# Mutations in an antibody Fv directed at a PRC-barrel protein

The target was a PRC-barrel domain-containing protein from Saccharothrix.

Target sequence: MDRTDLLYDCDLLDRHGERVGPVEELWLDGGRPLWAGVRTDNATTLVPIRGAQVRDRRLVVPVDKSEIEEAPRIGAELSEVEHVELHDHYGLTVPRQRLVRHERR

Starting Fv, with heavy (HC) and light (LC) chains each numbered sequentially: VH: QVQLVQSGAEVKKPGSSVKVSCKASGYTLTSYYISWVRQAPGQGLEWMGRIDPLDDTTNYAQKFQGRVTITADKSTSTAYMELSSLRSEDTAVYYCAREVIIKSKGGRMRYWGQGTTVTVSS VL: QSVLTQPPSASGTPGQRVTISCSGSSSNIGAFAVNWYQQLPGTAPKLLIYDNNKRSRGVPDRFSGSKSGTSASLAISGLQSEDEADYYCAAQDDSLGELVFGGGIKLTVL

Modelled complex:
Amino acid sequence: MDRTDLLYDCDLLDRHGERVGPVEELWLDGGRPLWAGVRTDNATTLVPIRGAQVRDRRLVVPVDKSEIEEAPRIGAELSEVEHVELHDHYGLTVPRQRLVRHERR
Amino acid sequence: QVQLVQSGAEVKKPGSSVKVSCKASGYTLTSYYISWVRQAPGQGLEWMGRIDPLDDTTNYAQKFQGRVTITADKSTSTAYMELSSLRSEDTAVYYCAREVIIKSKGGRMRYWGQGTTVTVSS
Amino acid sequence: QSVLTQPPSASGTPGQRVTISCSGSSSNIGAFAVNWYQQLPGTAPKLLIYDNNKRSRGVPDRFSGSKSGTSASLAISGLQSEDEADYYCAAQDDSLGELVFGGGIKLTVL
């Protein structure tokens, strides 16, 4: 049973339980699924999920929905500029290597 | 630091055109919409239109349809608003603003340019 | 005439609570998030309240927003002299396909 695949069944919620949207993508940081791609209306955004809790197909992240809504839009590939901007937005240290989109089996 | 810096004040004659620039820095231009809002002296705010700089799609207020053209140049991180067939009632301060791209949250504009005064007089 | 209706002015004394209204329709306030902007004289508008009731960064908690049906309200408690400004509500309008602003309200602190 792959715990990573179970995340695709979740709706992402903010720290207050407000729904953001379904998890559609996962992105790996050093092989670990630490970012979730979520579609919000007409855009895809990446949300950090380190420290998130999974309960009843709900992925509860430790950030506010407003922070997620104001995150920079990402393209189909996460460019170097987008990678840096995304980490800066969330106050996170930029890793040496880019995030890698998880390939679902 | 996110910053929008607009071009300087303009004095124009009726019937001419004006093109105002809005240079974005501190973020990637294609990550957000740019909206243009104007304010005539002593009057309220009036939305003119927006551009998605990623694919150059635009949405214009009906009042300005046919006279306004909003463009973006990704290479210079600059958006432009051009208003043609100027009239005295187009005298206003013109603002650019960065707008969230989530449709249901439209009009959330956290960062604004300093404004560009356009005066239309004979 | 603005699609969103606001009274043209309001006033209060320091320490008072004032409420600023914004009336719309089912195609705008009834369907979409309401944002509030504060504009001090000679400056660009500043995002004050977003998503109906959430304060922008650095905005004191004496500012609060609410929405009921097709109307929105901005309340300012503990009124201070620096609150003297113009206040605008804004929302997307699905019928027009446009972003719409209220006509603005000039708040005077006496």

All structures were computer models, and the effects on binding were predicted from them rather than measured.

## LC Y50Q

The framework mutation LC Y50Q decreased predicted affinity, leaving the starting design as the baseline. LC Tyr50 had rested against target Ser66 and hydrogen-bonded to it. Glutamine may have been a poor substitute for the ring's packing, although the candidate could not be placed reliably on the target.

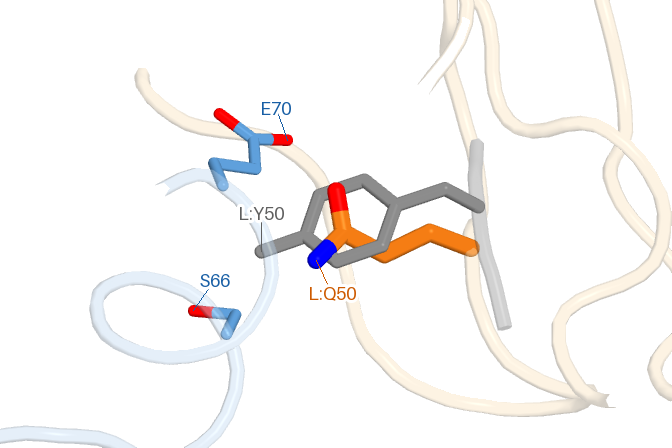
LC Y50Q near target Ser66 and Glu70, with the old side chain gray, the new one orange and target residues blue. The close-ups each come from a single predicted structure, whose polar contacts are dashed; only those that persist from model to model count as bonds in the text.

## HC Y33L

HC Y33L, in CDR-H1, came out ahead in the prediction and became the baseline. The tyrosine had only grazed target Asn42, and the smaller leucine made no persistent contact, so the contacts did not explain the gain.

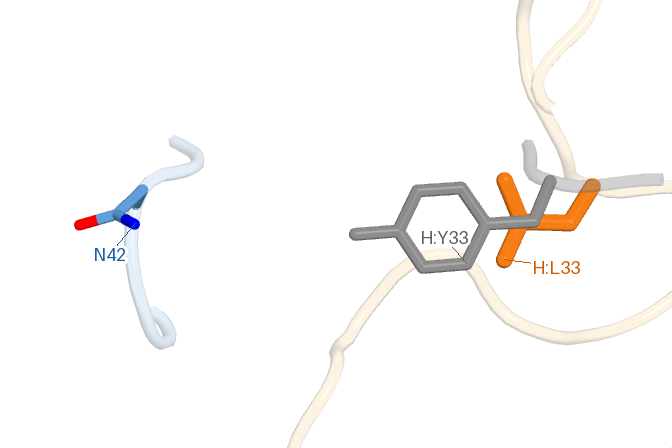
HC Y33L beside target Asn42.

## HC R108F

With HC R108F in CDR-H3, predicted affinity fell sharply. HC Arg108 had formed salt bridges with target Glu69 and Glu70 while packing against the latter. No dependable binding geometry emerged, but an uncharged ring was presumably ill suited to this acidic patch.

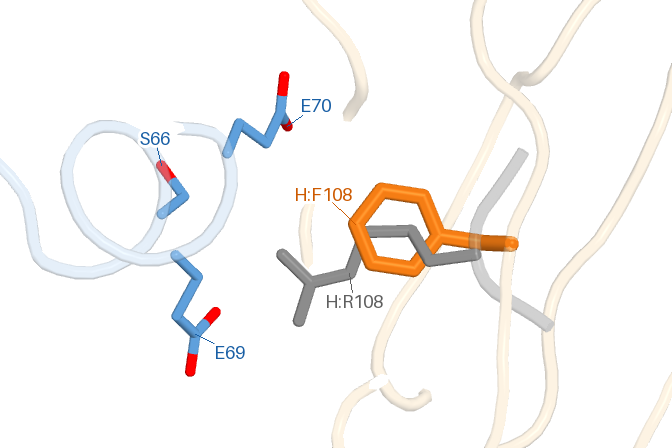
HC R108F with target Ser66, Glu69 and Glu70.

## HC R108N

HC R108N underperformed the baseline by a wide margin in silico, and its placement was uncertain. Asparagine can donate hydrogen bonds but is short and neutral, which suggested that polarity alone could not replace arginine's pairing with the target glutamates.

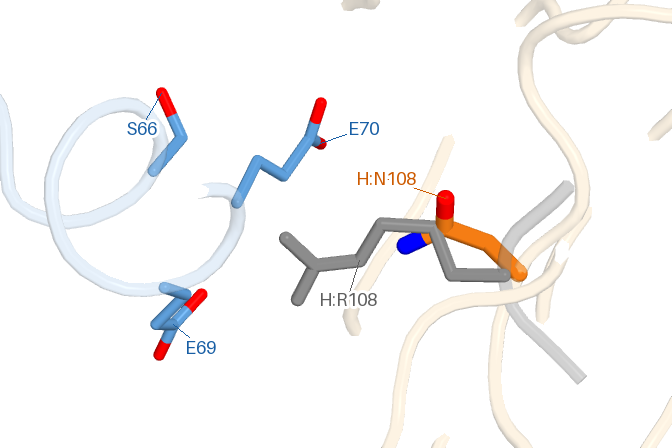
HC R108N, laid onto the earlier design's pose, with target Ser66, Glu69 and Glu70.

## HC R108V

HC R108V was expected to reduce affinity greatly and yielded no trustworthy model of the complex. Aromatic, polar and small aliphatic replacements had all fared badly, pointing to a need for positive charge, reach or both. HC Arg108 was retained.

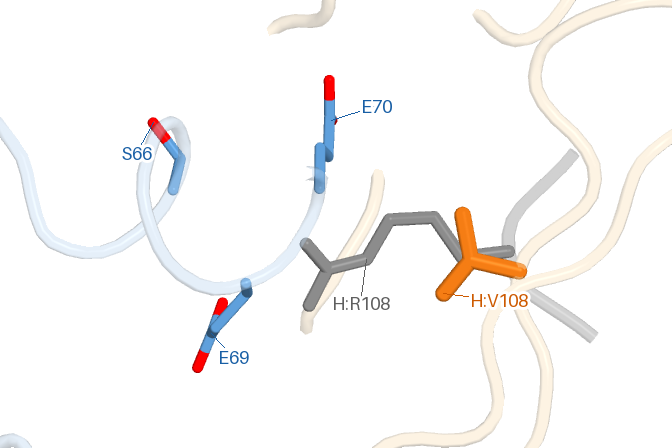
HC R108V alongside target Ser66, Glu69 and Glu70.

## HC T28H + LC L99I

Predicted affinity rose with HC T28H + LC L99I, and both mutations entered the baseline. In CDR-H1, histidine kept the backbone hydrogen bond to target Glu85 but exchanged threonine's side-chain bond to that residue for packing against target Val81. The LC position, in CDR-L3, had no stable target contact before or after. This candidate alone could not separate their contributions.

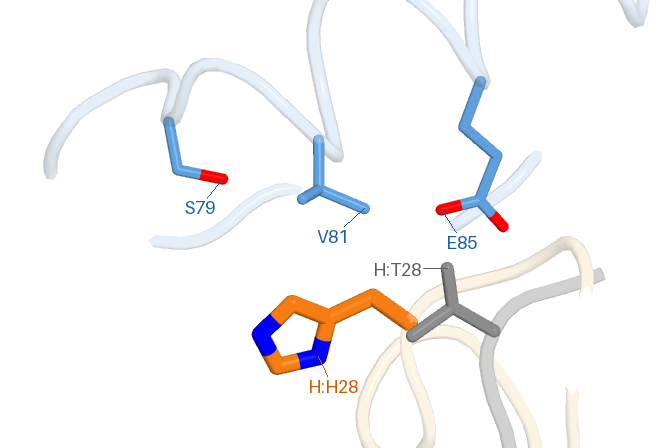
HC T28H with target Ser79, Val81 and Glu85.

## HC H28T

The reversion HC H28T left predicted affinity essentially unchanged, and histidine stayed. Threonine regained its side-chain hydrogen bond to target Glu85 and gave up the packing against target Val81, apparently an even trade. This suggested that the preceding gain owed more to LC L99I, for reasons the contacts did not reveal.

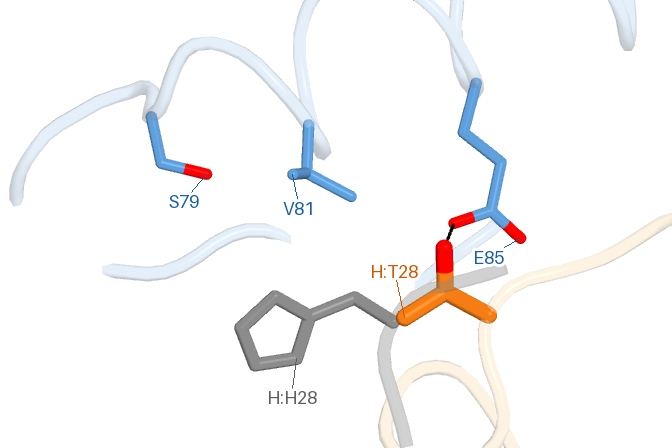
HC H28T with target Ser79, Val81 and Glu85.

## HC K103E + K105H

The CDR-H3 pair HC K103E + K105H came out far behind in the prediction. HC Lys103 had contacted target Asn42 through packing and a backbone hydrogen bond, while HC Lys105 had lain against target Glu69 in a salt bridge. The new contacts could not be assigned with confidence. Making the loop less positive probably disfavored its approach to an acidic surface, though neither mutation could be singled out.

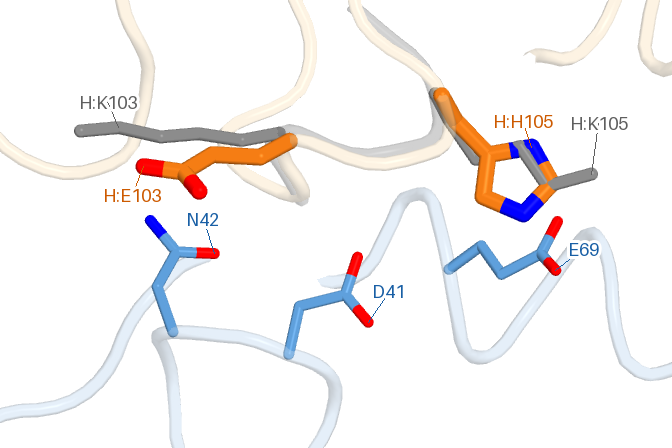
HC K103E + K105H near target Asp41, Asn42 and Glu69.

## HC R110Y

HC R110Y, in CDR-H3, caused a large decrease in predicted affinity. Arginine had formed a salt bridge with target Glu70, whereas tyrosine found no lasting partner. The missing charge pair was the likely cause.

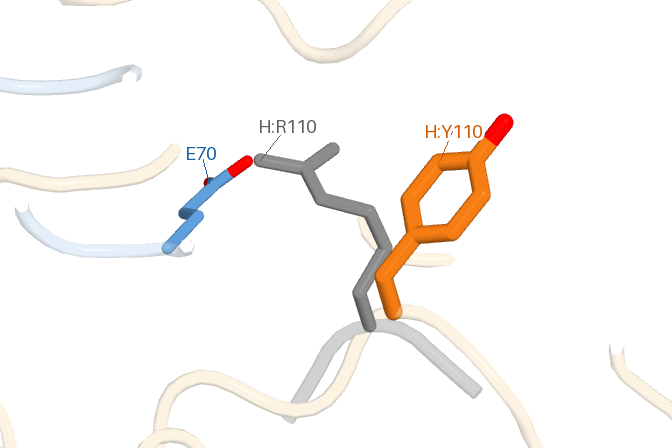
HC R110Y beside target Glu70.

## HC L33I + K105H

HC L33I + K105H underperformed in silico and was set aside. Isoleucine brushed target Arg73, where leucine had made no consistent contact. Histidine still packed against target Glu69, but a hydrogen bond replaced lysine's salt bridge. Because histidine is mostly uncharged at neutral pH, weaker attraction was plausible, although HC L33I may also have contributed.

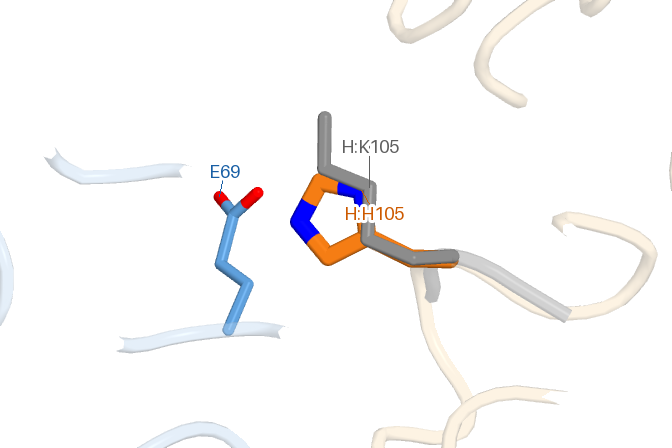
HC K105H beside target Glu69.

## HC V100P

HC V100P, in CDR-H3, was expected to enhance affinity and was carried forward. Valine had packed against target Glu70, while proline only skimmed target Glu69 and Glu70. Direct contact therefore did not account for the gain; proline's restricted backbone may instead have favored the loop's bound shape.

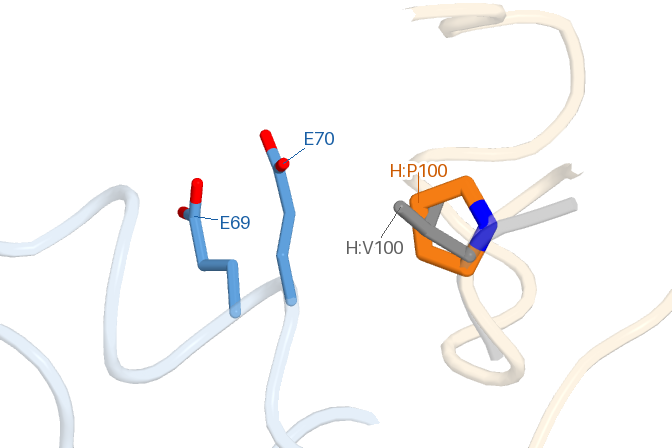
HC V100P with target Glu69 and Glu70.

## HC I101V + LC F32G

Predicted affinity fell for HC I101V + LC F32G. In CDR-H3, the shorter valine preserved isoleucine's packing against target Arg73, and in CDR-L1 neither phenylalanine nor glycine engaged the target steadily. Elsewhere, the salt bridge between LC Lys54 and target Glu18 disappeared. That loss may have mattered, but could not be traced to either mutation.

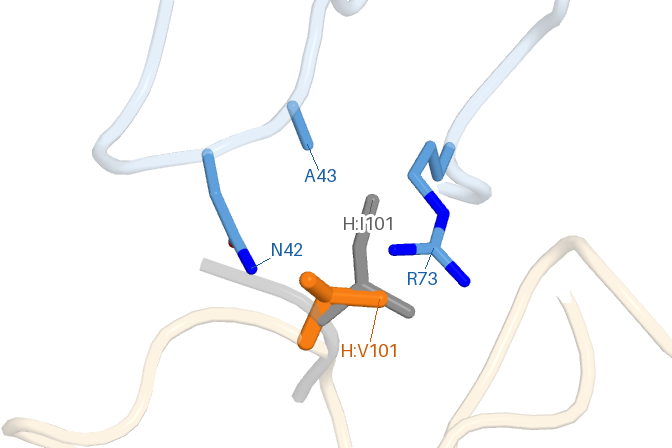
HC I101V with target Asn42, Ala43 and Arg73.

## HC I102K

HC I102K, in CDR-H3, lowered predicted affinity steeply. Isoleucine had packed against target Asp41 and Glu69, but lysine kept only the latter contact. HC Ser104 lost its hydrogen bonds to target Asp41, and LC Lys54 its salt bridge to target Glu18.

New packing of HC Tyr27 against target Glu85 apparently did not compensate, nor did hydrogen bonds from HC Ser31 and HC Arg108 to the backbones of target Arg73 and Ser66, respectively. Even between acidic residues, a nonpolar fit seemed more valuable here than added positive charge.

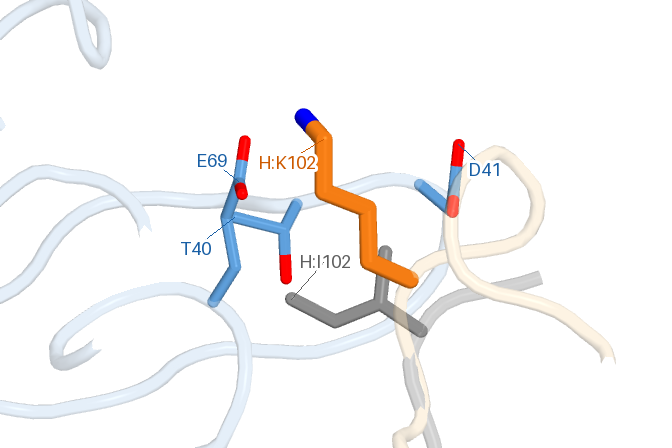
HC I102K with target Thr40, Asp41 and Glu69.

## HC I101Q

The HC I101Q candidate finished far behind the baseline in the prediction. Glutamine maintained the packing against target Arg73, hydrogen-bonded to it and made a backbone hydrogen bond with target Asn42, but neighboring HC Ile102 lost its packing against target Asp41. That loss, and the cost of stripping water from an amide, may have outweighed the new bonds.

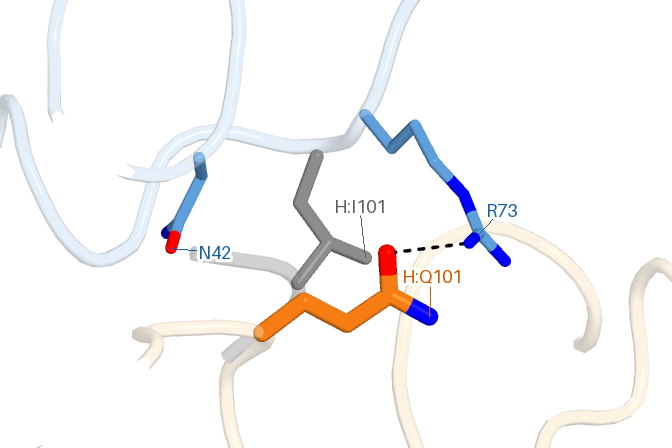
HC I101Q near target Asn42 and Arg73.

## HC R110N

With HC R110N, predicted affinity decreased greatly. Asparagine offered no sustained contact in place of the salt bridge to target Glu70, and HC His28 lost its backbone hydrogen bond to target Glu85. Together with the tyrosine result, this implied a preference for a long, positively charged side chain.

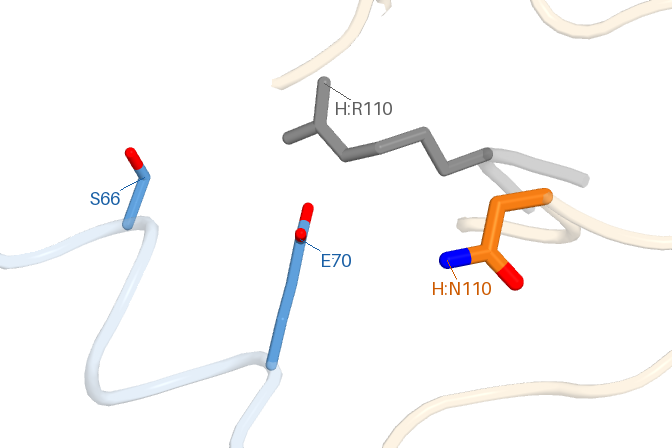
HC R110N with target Ser66 and Glu70.

## HC Y27N + I102H

HC Y27N + I102H underperformed severely in silico. In CDR-H1, asparagine packed against target Glu85, which tyrosine had scarcely reached. Histidine retained isoleucine's contacts with target Asp41 and Glu69, added packing against target Thr40 and Ala43, and hydrogen-bonded to target Thr40 and the Glu69 backbone. These richer contacts did not explain the outcome. Burying a polar ring or removing the tyrosine might have been costly, but neither mutation was tested alone.

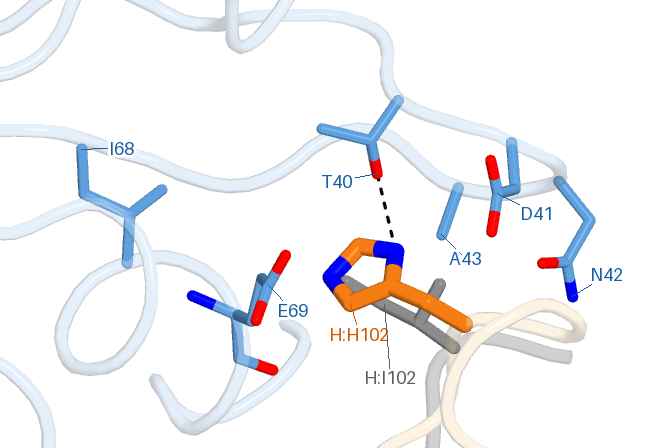
HC I102H among target Thr40, Asp41, Asn42, Ala43, Ile68 and Glu69.

## The final design and the target's preferences

The best design combined HC T28H + Y33L + V100P with LC L99I. Its interface was modelled confidently, and its predicted affinity was far above that of the starting Fv.

Final sequence: VH: QVQLVQSGAEVKKPGSSVKVSCKASGYHLTSYLISWVRQAPGQGLEWMGRIDPLDDTTNYAQKFQGRVTITADKSTSTAYMELSSLRSEDTAVYYCAREPIIKSKGGRMRYWGQGTTVTVSS VL: QSVLTQPPSASGTPGQRVTISCSGSSSNIGAFAVNWYQQLPGTAPKLLIYDNNKRSRGVPDRFSGSKSGTSASLAISGLQSEDEADYYCAAQDDSLGEIVFGGGIKLTVL

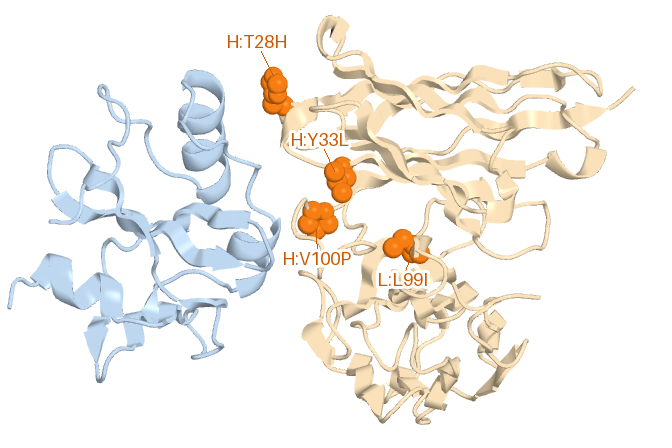
The final complex, with the target pale blue, the binder pale orange and side chains that differ from the start as orange spheres.

Above all, the predictions favored long, positively charged side chains facing target Glu69 and Glu70: HC Arg108, HC Arg110 and, on evidence from paired mutations only, HC Lys105. They also favored nonpolar packing by HC Ile101 against target Arg73, and by HC Ile102 against target Asp41 and Glu69. LC Tyr50 was preferred to glutamine beside target Ser66, while histidine and threonine served about equally at HC position 28.

Several untested residues also supported the modelled interface. HC Thr30, Ser31, Tyr32, Asp52 and Leu54 lined the target stretch from Glu70 to Arg73, HC Ser104 hydrogen-bonded to target Asp41, and LC Lys54 paired with target Glu18.

The predicted gains came from residues with little direct contact, namely HC Leu33, HC Pro100 and probably LC Ile99. The predictions thus favored adjusting the surroundings of the interface while preserving its core. They disfavored neutralizing the CDR-H3 arginines or replacing that loop's isoleucines with polar or charged residues, even when new hydrogen bonds appeared.